Binding this site on an amniote dynein light chain means finding grip on a largely polar surface. Its helices display glutamines, glutamates and basic residues, with small hydrophobic patches among them, and each polar group an antibody buries needs a partner to replace the water it loses.

The target: MGENKAEIKDTDMTDEMQKQAVQCALQALEQHSPECNVAANIKREFDRRYSPTWHCVVGRNFSSCVTHETNHFIFAYLGHVALLLFKSS

The starting antibody Fv: VH: QVQLVQSGAEVKKPGSSVKVSCKASGGIFSDYIISWVRQAPGQGLEWMGGIQLYYGTANYAQKFQGRVTITADESTSTAYMELSSLRSEDTAVYYCARSEMPSPSFDFWGQGTLVTVSS VL: DIVMTQSPDSLAVSLGERATINCKSSQSFYIIGIKLNPVAWYQQKPGQPPKLLIYWGSDRASGVPDRFSGSGSGTDFTLTISSLQAEDVAVYYCQQTYTTPRTFGQGTKVEIK

A model of the two together, with the target as the first chain:
């Protein structure tokens, strides 16, 4: 089948947190069809593991401008889907 | 401490069904993904499918699609795996195992349930 | 499905010596920008369920002795037991955690020489 391309585009997370974010997103994408449920799953897991309050956007073509806590931001492509995940507040 | 306790061994006829339970204790049940992995005598490990408990969504290995149903009951903290149209090659020990997002690895396992299918 | 192939099928090692188990995947696990090695290793003793040793290729699970280590990247992954103990006699399985279906290697039996 086709190649599953994934790429971290921008982040200030630690390496461990980046691994958690990518693995969480890959798993959520396998288990959920609607992208809104994928984003909710990822946000919930990060709130649980790293304390509130996390925000997550999953989609195919969007612009964003966000303010985030230092070391709590990632933007990545996972195949044809973009992931924005960050902590604010 | 997380613990998974499975139902007892079963002997079944070909063509019948079996339903194995996996009761979880410790932790928060809805945080788990409960997966089912089987091991035929003298053989390796084979993943059958799993359920993400928070959303109640299950996925299955293609090999078992149509024969396996994985469900859960939050009020009793119990997951179930039902395998239908049993054949002799379904004789195996059936394990439930937990993973917790974002880690997909199986960090806690049930004791296993031997299912024997014989005519 | 991603095939995980272990070598050797069995291994005899003297007490206190190094044991090395290899696992090769049919597909590379590459993510641009970070090395996520989605490989786990399990130990299984007779009559017991598997026990998680290593996840993400090299991270040791809680309570696992530091003589167990994982390494590798791409398609080639290794479990190393730096100083084999009597209690390490078991069958060892690798597993890819990248995609479904989750697939395991065929197992490697480790014995004391």
């Amino acid at each position: 089948m086709g190649e599953n391309k994934a790429e971290i585009k921008d982040t200030d997370m630690t390496d461990e947190m980046q691994k958690q974010a990518v693995q969480c997103a890959l798993q959520a994408l396998e288990q959920h069809s609607p992208e809104c449920n994928v984003a909710a799953n990822i946000k919930r897991e990060f709130d649980r593991r790293y304390s509130p309050t996390w925000h997550c956007v999953v989609g195919r073509n969007f612009s964003s401008c966000v303010t985030h806590e230092t070391n709590h931001f990632i933007f990545a492509y996972l195949g044809h889907v973009a992931l924005l995940l960050f902590k604010s507040s | 401490q997380v613990q998974l306790v499975q139902s007892g061994a079963e002997v079944k006829k070909p063509g019948s069904s079996v339903k194995v339970s996996c009761k979880a204790s410790g932790g928060i049940f809805s945080d788990y993904i409960i997966s089912w992995v089987r091991q035929a005598p003298g053989q390796g490990l084979e993943w059958m499918g799993g359920i993400q408990l928070y959303y109640g969504t299950a996925n299955y290995a293609q090999k078992f699609q149509g024969r396996v149903t994985i469900t859960a009951d939050e009020s009793t903290s119990t997951a179930y795996m039902e395998l239908s149209s049993l054949r002799s090659e379904d004789t195996a020990v059936y394990y439930c195992a937990r993973s917790e997002m974002p880690s997909p690895s199986f960090d806690f396992w049930g004791q296993g349930t031997l299912v024997t299918v014989s005519s | 499905d991603i095939v995980m192939t272990q070598s050797p099928d069995s291994l005899a090692v003297s007490l206190g010596e190094r044991a090395t188990i290899n696992c090769k995947s049919s597909q590379s696990f590459y993510i641009i920008g970070i090395k996520l090695n989605p490989v786990a290793w399990y130990q299984q003793k007779p009559g017991q369920p598997p026990k998680l040793l290593i996840y993400w290729g090299s991270d040791r699970a809680s309570g696992v002795p530091d003589r167990f280590s994982g390494s590798g990247s791409g398609t080639d992954f290794t479990l190393t037991i730096s100083s084999l103990q009597a209690e390490d006699v078991a069958v060892y399985y690798c597993q890819q955690t990248y995609t479904t279906p989750r697939t395991f290697g065929q197992g490697t039996k480790v014995e004391i020489k």

Every structure and binding effect here is inferred by computation, not observed in an experiment. Residues are numbered sequentially along each chain rather than by an antibody scheme. Binder residues carry VH or VL, and unprefixed residues belong to the target. Each design mutates the incumbent, the best design so far.

## Design 1: VL W56H

VL W56H leaves the predicted hold on the target far looser than the starting design's. The CDR-L2 tryptophan lies against E16, K19 and Q20, and with histidine the model finds no reliable binding arrangement. The smaller, more polar ring probably covers these long side chains poorly.

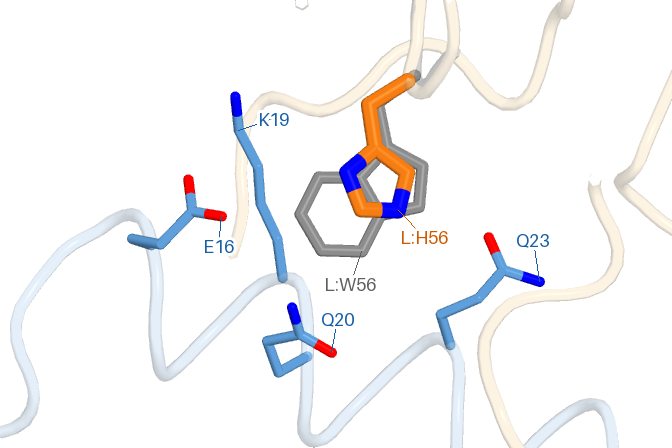
VL W56H overlaid on the earlier pose near E16, K19, Q20 and Q23, with the old side chain gray, the new one orange and target residues blue. These views use one predicted model apiece and draw its polar contacts as dashes; the text follows the consensus of the predictions, so the two can differ.

## Design 2: VL R102I

The VL R102I variant's modelled binding falls far short of the incumbent's. This CDR-L3 arginine forms a salt bridge with E30, and without it the complex cannot be placed with confidence. Isoleucine offers neither charge nor hydrogen bonds, which likely leaves this polar patch unsatisfied.

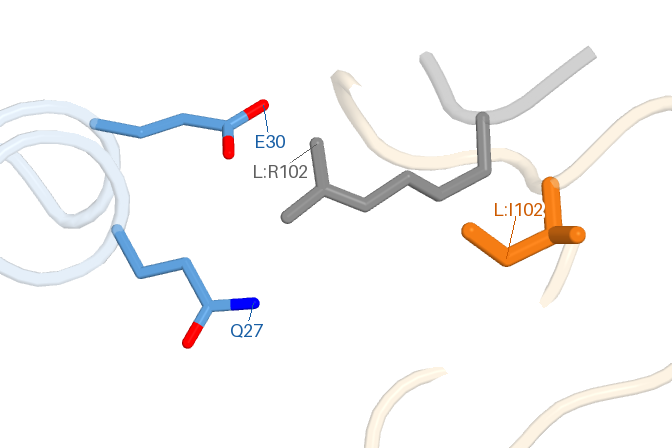
VL R102I beside the target's Q27 and E30.

## Design 3: VH E100Y, VL R102L

Next to the incumbent, the variant with VH E100Y and VL R102L is predicted to bind far worse. It gives up the salt bridges from VH E100, in CDR-H3, to R48 and from VL R102 to E30, and no dependable pose emerges. Losing the arginine could explain this alone, so the tyrosine's effect is unknown.

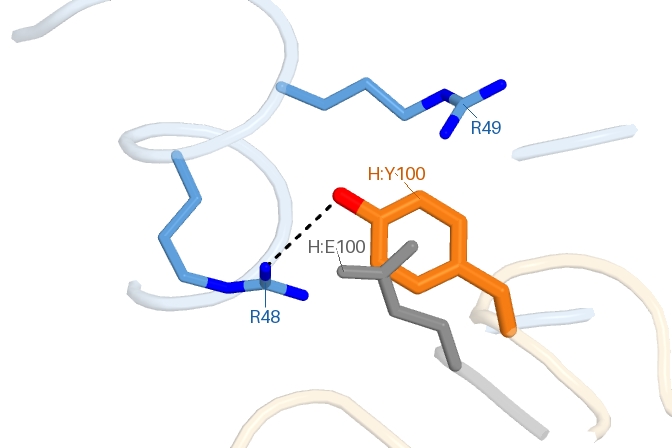
VH E100Y with the target's R48 and R49.

## Design 4: VH S103I

For VH S103I, the computed change in binding is an increase. Both serine and isoleucine only graze Q27, so direct contact does not explain it. Elsewhere, VH P104 now rests against Q27, and VL W56 trades its E16 contact for a hydrogen bond to Q23. The branched side chain may subtly reshape CDR-H3. This design becomes the incumbent.

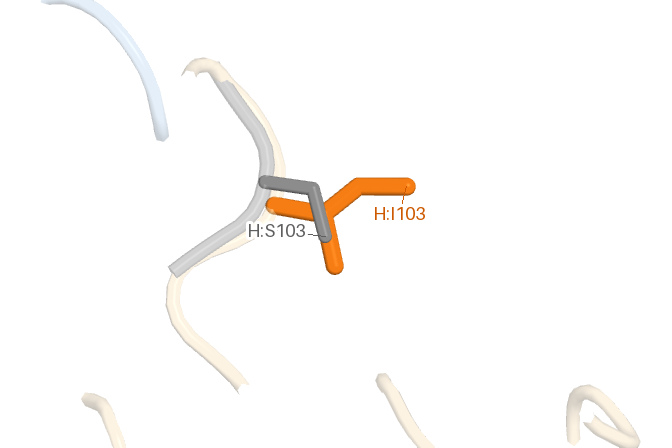
VH S103I, with no target residue close enough to draw.

## Design 5: VH Y54F, M101N, P104I

Against the target, the form carrying VH Y54F, M101N and P104I is predicted to perform far worse than the incumbent. VH positions 54 and 104 keep their partners. VH M101, however, spans C24, Q27, A28, N41 and E45, whereas asparagine keeps only E45 and makes a backbone hydrogen bond to R48. CDR-H2 also loses hydrogen bonds to H32 and N41. The vacated space is a plausible cause, though no mutation is tested alone.

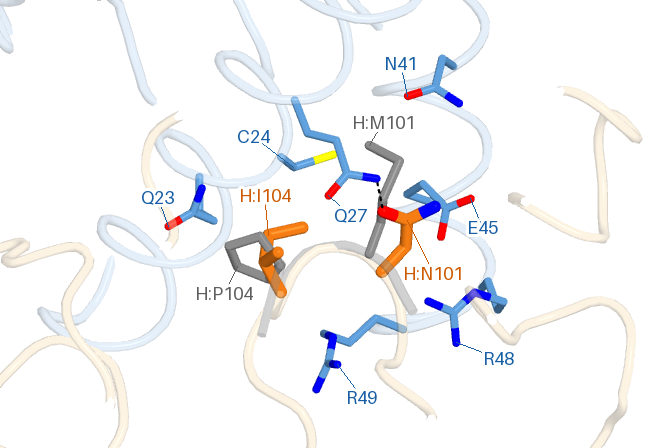
VH M101N and P104I among the target's Q23, C24, Q27, N41 and E45.

## Design 6: VH Q52H, VH Y54Q, VL I34Y

With VH Q52H, VH Y54Q and VL I34Y, predicted affinity drops far below the incumbent's. Beforehand, VH Q52 hydrogen-bonds to H32 and N41, VH Y54 leans on R44, and VL I34 in CDR-L1 nestles among I8, Q18 and K19. The variant has no trustworthy pose, so the cause is open: lost hydrogen bonds, a lost aromatic ring or crowding by the new tyrosine could each contribute.

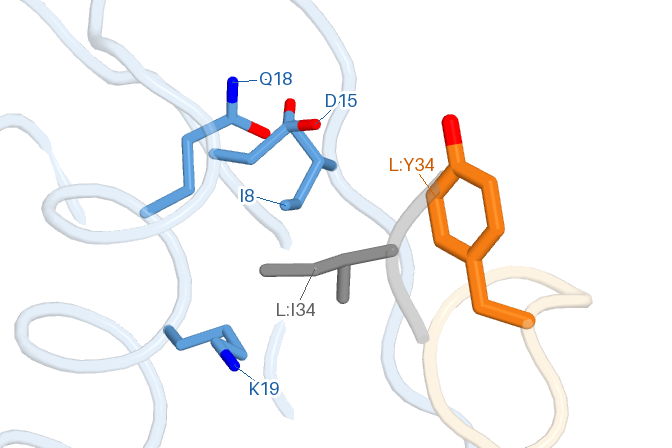
VL I34Y overlaid on the earlier pose near the target's I8, D15, Q18 and K19.

## Design 7: VH D31Q, VL Q27S, VL R102N

VH D31Q, VL Q27S and VL R102N together leave the modelled grip far looser. In CDR-H1, the new glutamine still touches R48 but lacks aspartate's salt bridges to R44 and R48. VL N102 loses the bridge to E30, and VL position 27 has no stable contact either way. Neutral amides seem poor substitutes for paired charges, even with a new bridge from VL D59 to K19.

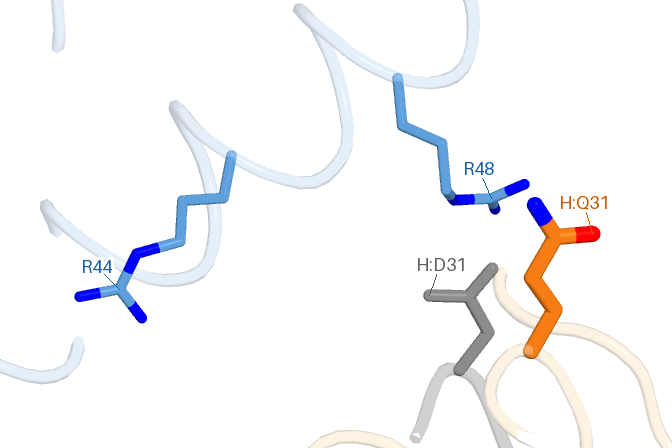
VH D31Q facing the target's R44 and R48.

## Design 8: VH Q52D, Y54F, P102S

The variant with VH Q52D, Y54F and P102S outperforms the incumbent in predicted binding. Aspartate keeps the hydrogen bonds to H32 and N41, and phenylalanine stays against R44. Serine gives up proline's contacts with C24, Q27 and R49 but keeps Q20 and hydrogen-bonds to E45. VH E100 gains a salt bridge to R49, though it nears the like-charged E45 and VH D31 loses its bridge to R48.

The new polar pairings may explain the gain, but the credit is shared. VH Y54F also appeared in design 5, so it is evidently tolerable in the right company. All three mutations carry forward.

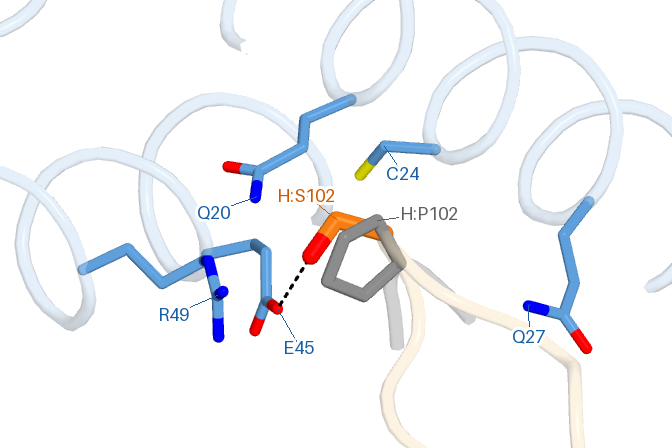
VH P102S among the target's Q20, C24, Q27, E45 and R49.

## Design 9: VH F54L, VL T99D, VL R102L

Compared with the incumbent, the variant with VH F54L, VL T99D and VL R102L is expected to bind far worse. VH L54 still meets R44. VL D99 replaces a hydrogen bond to E30 with a nearby like charge, although it pairs with K5. VL R102, hydrogen-bonded to Q27 in the incumbent, becomes a leucine with no lasting contact. Adding an acid near E30 while removing a base probably makes the electrostatics unfavorable.

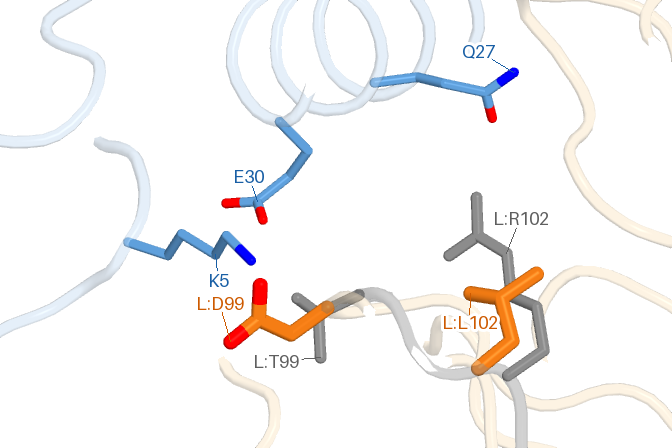
VL T99D and R102L with the target's K5, Q27 and E30.

## Design 10: VH S30R, M101H

VH S30R with M101H yields a computed increase in binding. Histidine exchanges methionine's broad side-chain contacts for contact with N41 and a backbone-to-backbone hydrogen bond with C24. VH F54 extends onto A40 and N41, and VH D52 bonds to Q27, while VL loses hydrogen bonds to A6 and Q23.

The arginine puts a positive charge near R44, which serine only brushed, and that hardly explains a gain. A better seating of VH seems likelier, though the mutations are not separated. Both enter the incumbent.

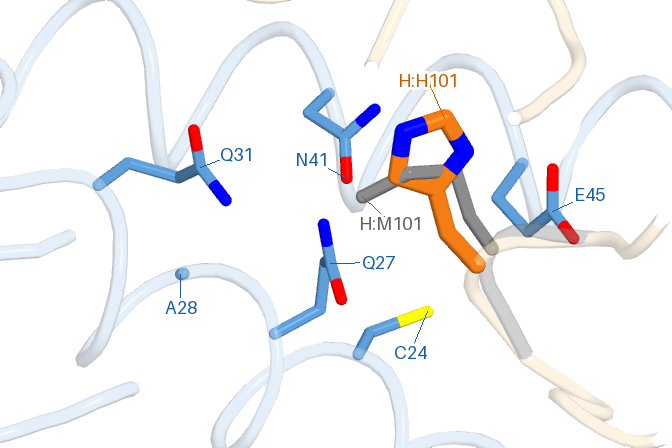
VH M101H among the target's C24, Q27, A28, Q31, N41 and E45.

## Design 11: VH H101S, VL I31V, VL K35N

The form with VH H101S, VL I31V and VL K35N performs worse than the incumbent in the predictions. Serine keeps the backbone bond to C24 and touches Q27 but loses N41. VL V31 retains A6 and loses V22, while VL position 35 still only skims K19. The VH F54 and D52 contacts gained in design 10 vanish, and the VL hydrogen bonds return. Shorter side chains may fill the interface less well.

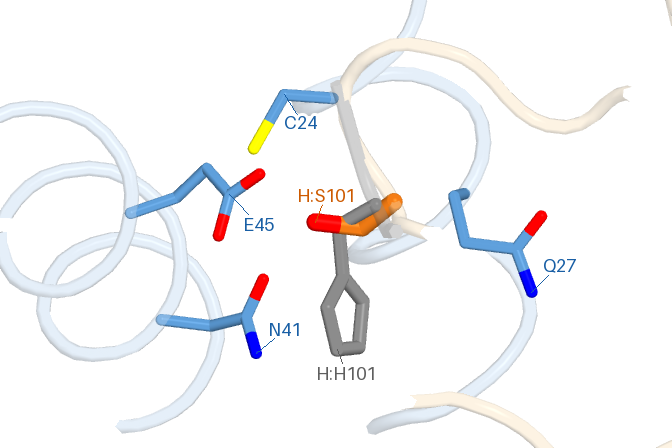
VH H101S near the target's C24, Q27, N41 and E45.

## Design 12: VH T57W, VL G33M

With VH T57W and VL G33M, modelled affinity falls far below the incumbent's. Tryptophan replaces the CDR-H2 threonine's hydrogen bond to Q31 with contact against S33 and N37, and VH F54 leaves A40 and N41. VL M33, like the glycine, hardly reaches I8 or Q18. The added bulk may displace CDR-H2, or CDR-L1 may need glycine's flexibility.

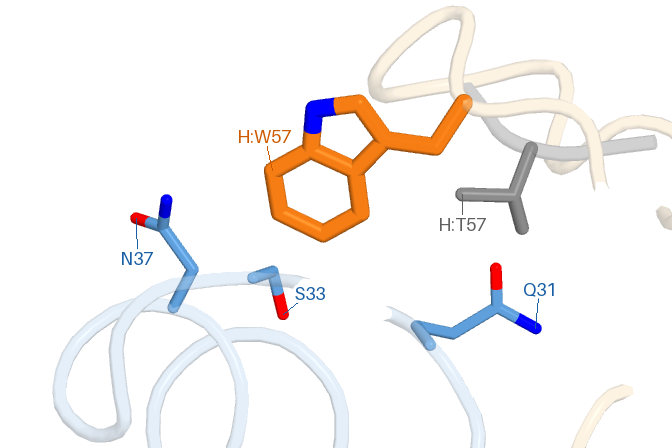
VH T57W beside the target's Q31, S33 and N37.

## Design 13: VH I33L, VH S102W, VL T99H

VH I33L, VH S102W and VL T99H leave the predicted hold looser than the incumbent's. Leucine adds Q31 to its Q27 contact, and histidine preserves the hydrogen bond to E30. Tryptophan spreads across Q20, E45, R48 and R49 but forfeits serine's hydrogen bonds to E45, and VH F54 again loses A40 and N41. Broader coverage apparently does not repay those losses.

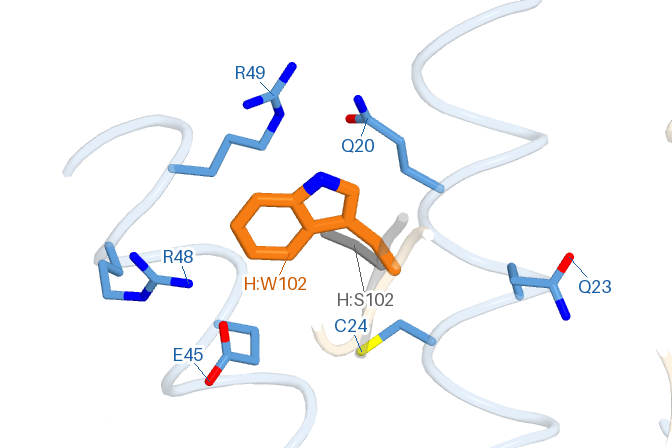
VH S102W among the target's Q20, Q23, C24, E45, R48 and R49.

## Design 14: VL L36T

The VL L36T variant's computed binding badly underperforms the incumbent's. The CDR-L1 leucine sits against K19 and Q23, whereas threonine scarcely reaches K19, and VL Y98 also loses L26. This lone mutation suggests that the hydrocarbon stems of these polar target residues need a nonpolar partner with enough reach.

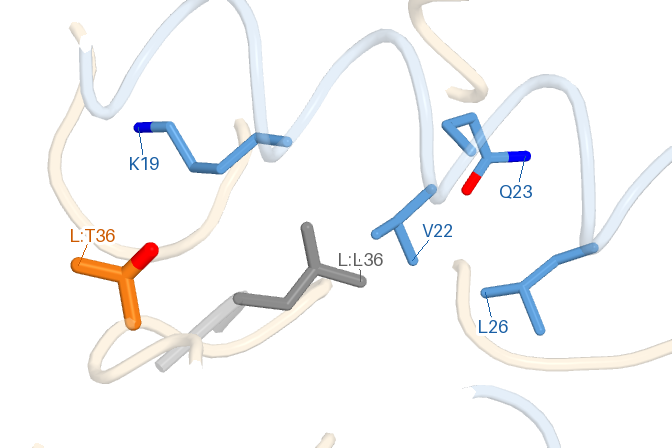
VL L36T next to the target's K19, V22, Q23 and L26.

## Design 15: VH I28L, F54T

Next to the incumbent, the variant with VH I28L and F54T is predicted to bind far worse. VH position 28 loses only a marginal contact with R44. Threonine, however, abandons the phenylalanine's seat on A40, N41 and R44, retaining just a faint touch on R44, and VH Y55 loses A28 and Q31. The missing ring is the likelier cause.

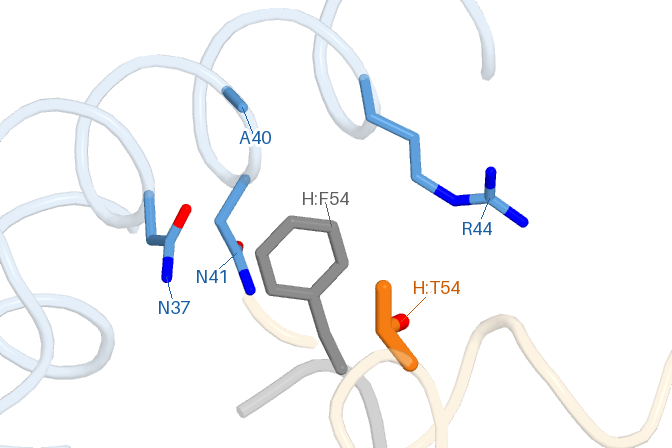
VH F54T opposite the target's N37, A40, N41 and R44.

## What this target wants

The best design overall is design 10, which carries VH S30R, Q52D, Y54F, M101H, P102S and S103I with VL unchanged. It has a confidently modelled interface and is predicted to bind far better than the start.

Its sequence: VH: QVQLVQSGAEVKKPGSSVKVSCKASGGIFRDYIISWVRQAPGQGLEWMGGIDLFYGTANYAQKFQGRVTITADESTSTAYMELSSLRSEDTAVYYCARSEHSIPSFDFWGQGTLVTVSS VL: DIVMTQSPDSLAVSLGERATINCKSSQSFYIIGIKLNPVAWYQQKPGQPPKLLIYWGSDRASGVPDRFSGSGSGTDFTLTISSLQAEDVAVYYCQQTYTTPRTFGQGTKVEIK

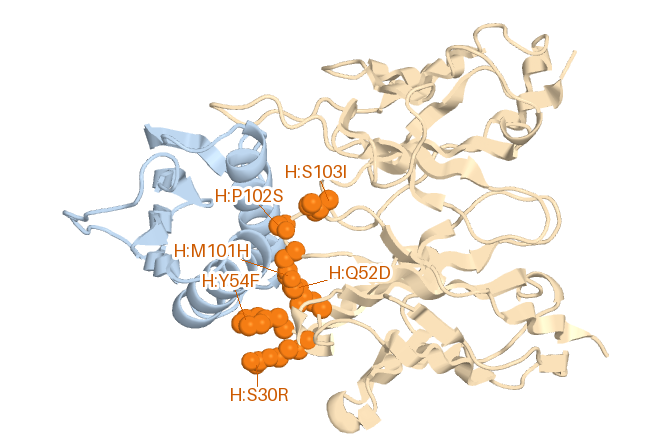
The final complex, with the target pale blue, the binder pale orange and side chains that differ from the start as orange spheres.

The predictions favor substantial nonpolar side chains against the target's helices: tryptophan at VL 56 and leucine at VL 36 over K19 and Q23, each supported by a single mutation. Less directly, they favor an aromatic at VH 54 against A40, N41 and R44, and isoleucines at VL 31 and 34 toward the A6 to I8 strand. Isoleucine at VH 103, which ends up against R49, is the only improvement isolated.

They also favor matched polar chemistry. The acids VH D31 and E100 face the R44, R48 and R49 cluster, while VH D52, T57 and S102 hydrogen-bond to Q27, Q31 and E45. VH H101 reaches from C24 to N41, and designs with smaller residues there fare worse. This evidence all comes from combined mutations. Arginine is favored at VL 102: every design replacing it is predicted to bind far worse, even though its salt bridge to E30 does not persist in the best model.

The changes to avoid, by these predictions, are shrinking the nonpolar anchors, neutralizing paired charges, placing an acid beside E30, and trading a small hydrogen-bonding side chain for bulk.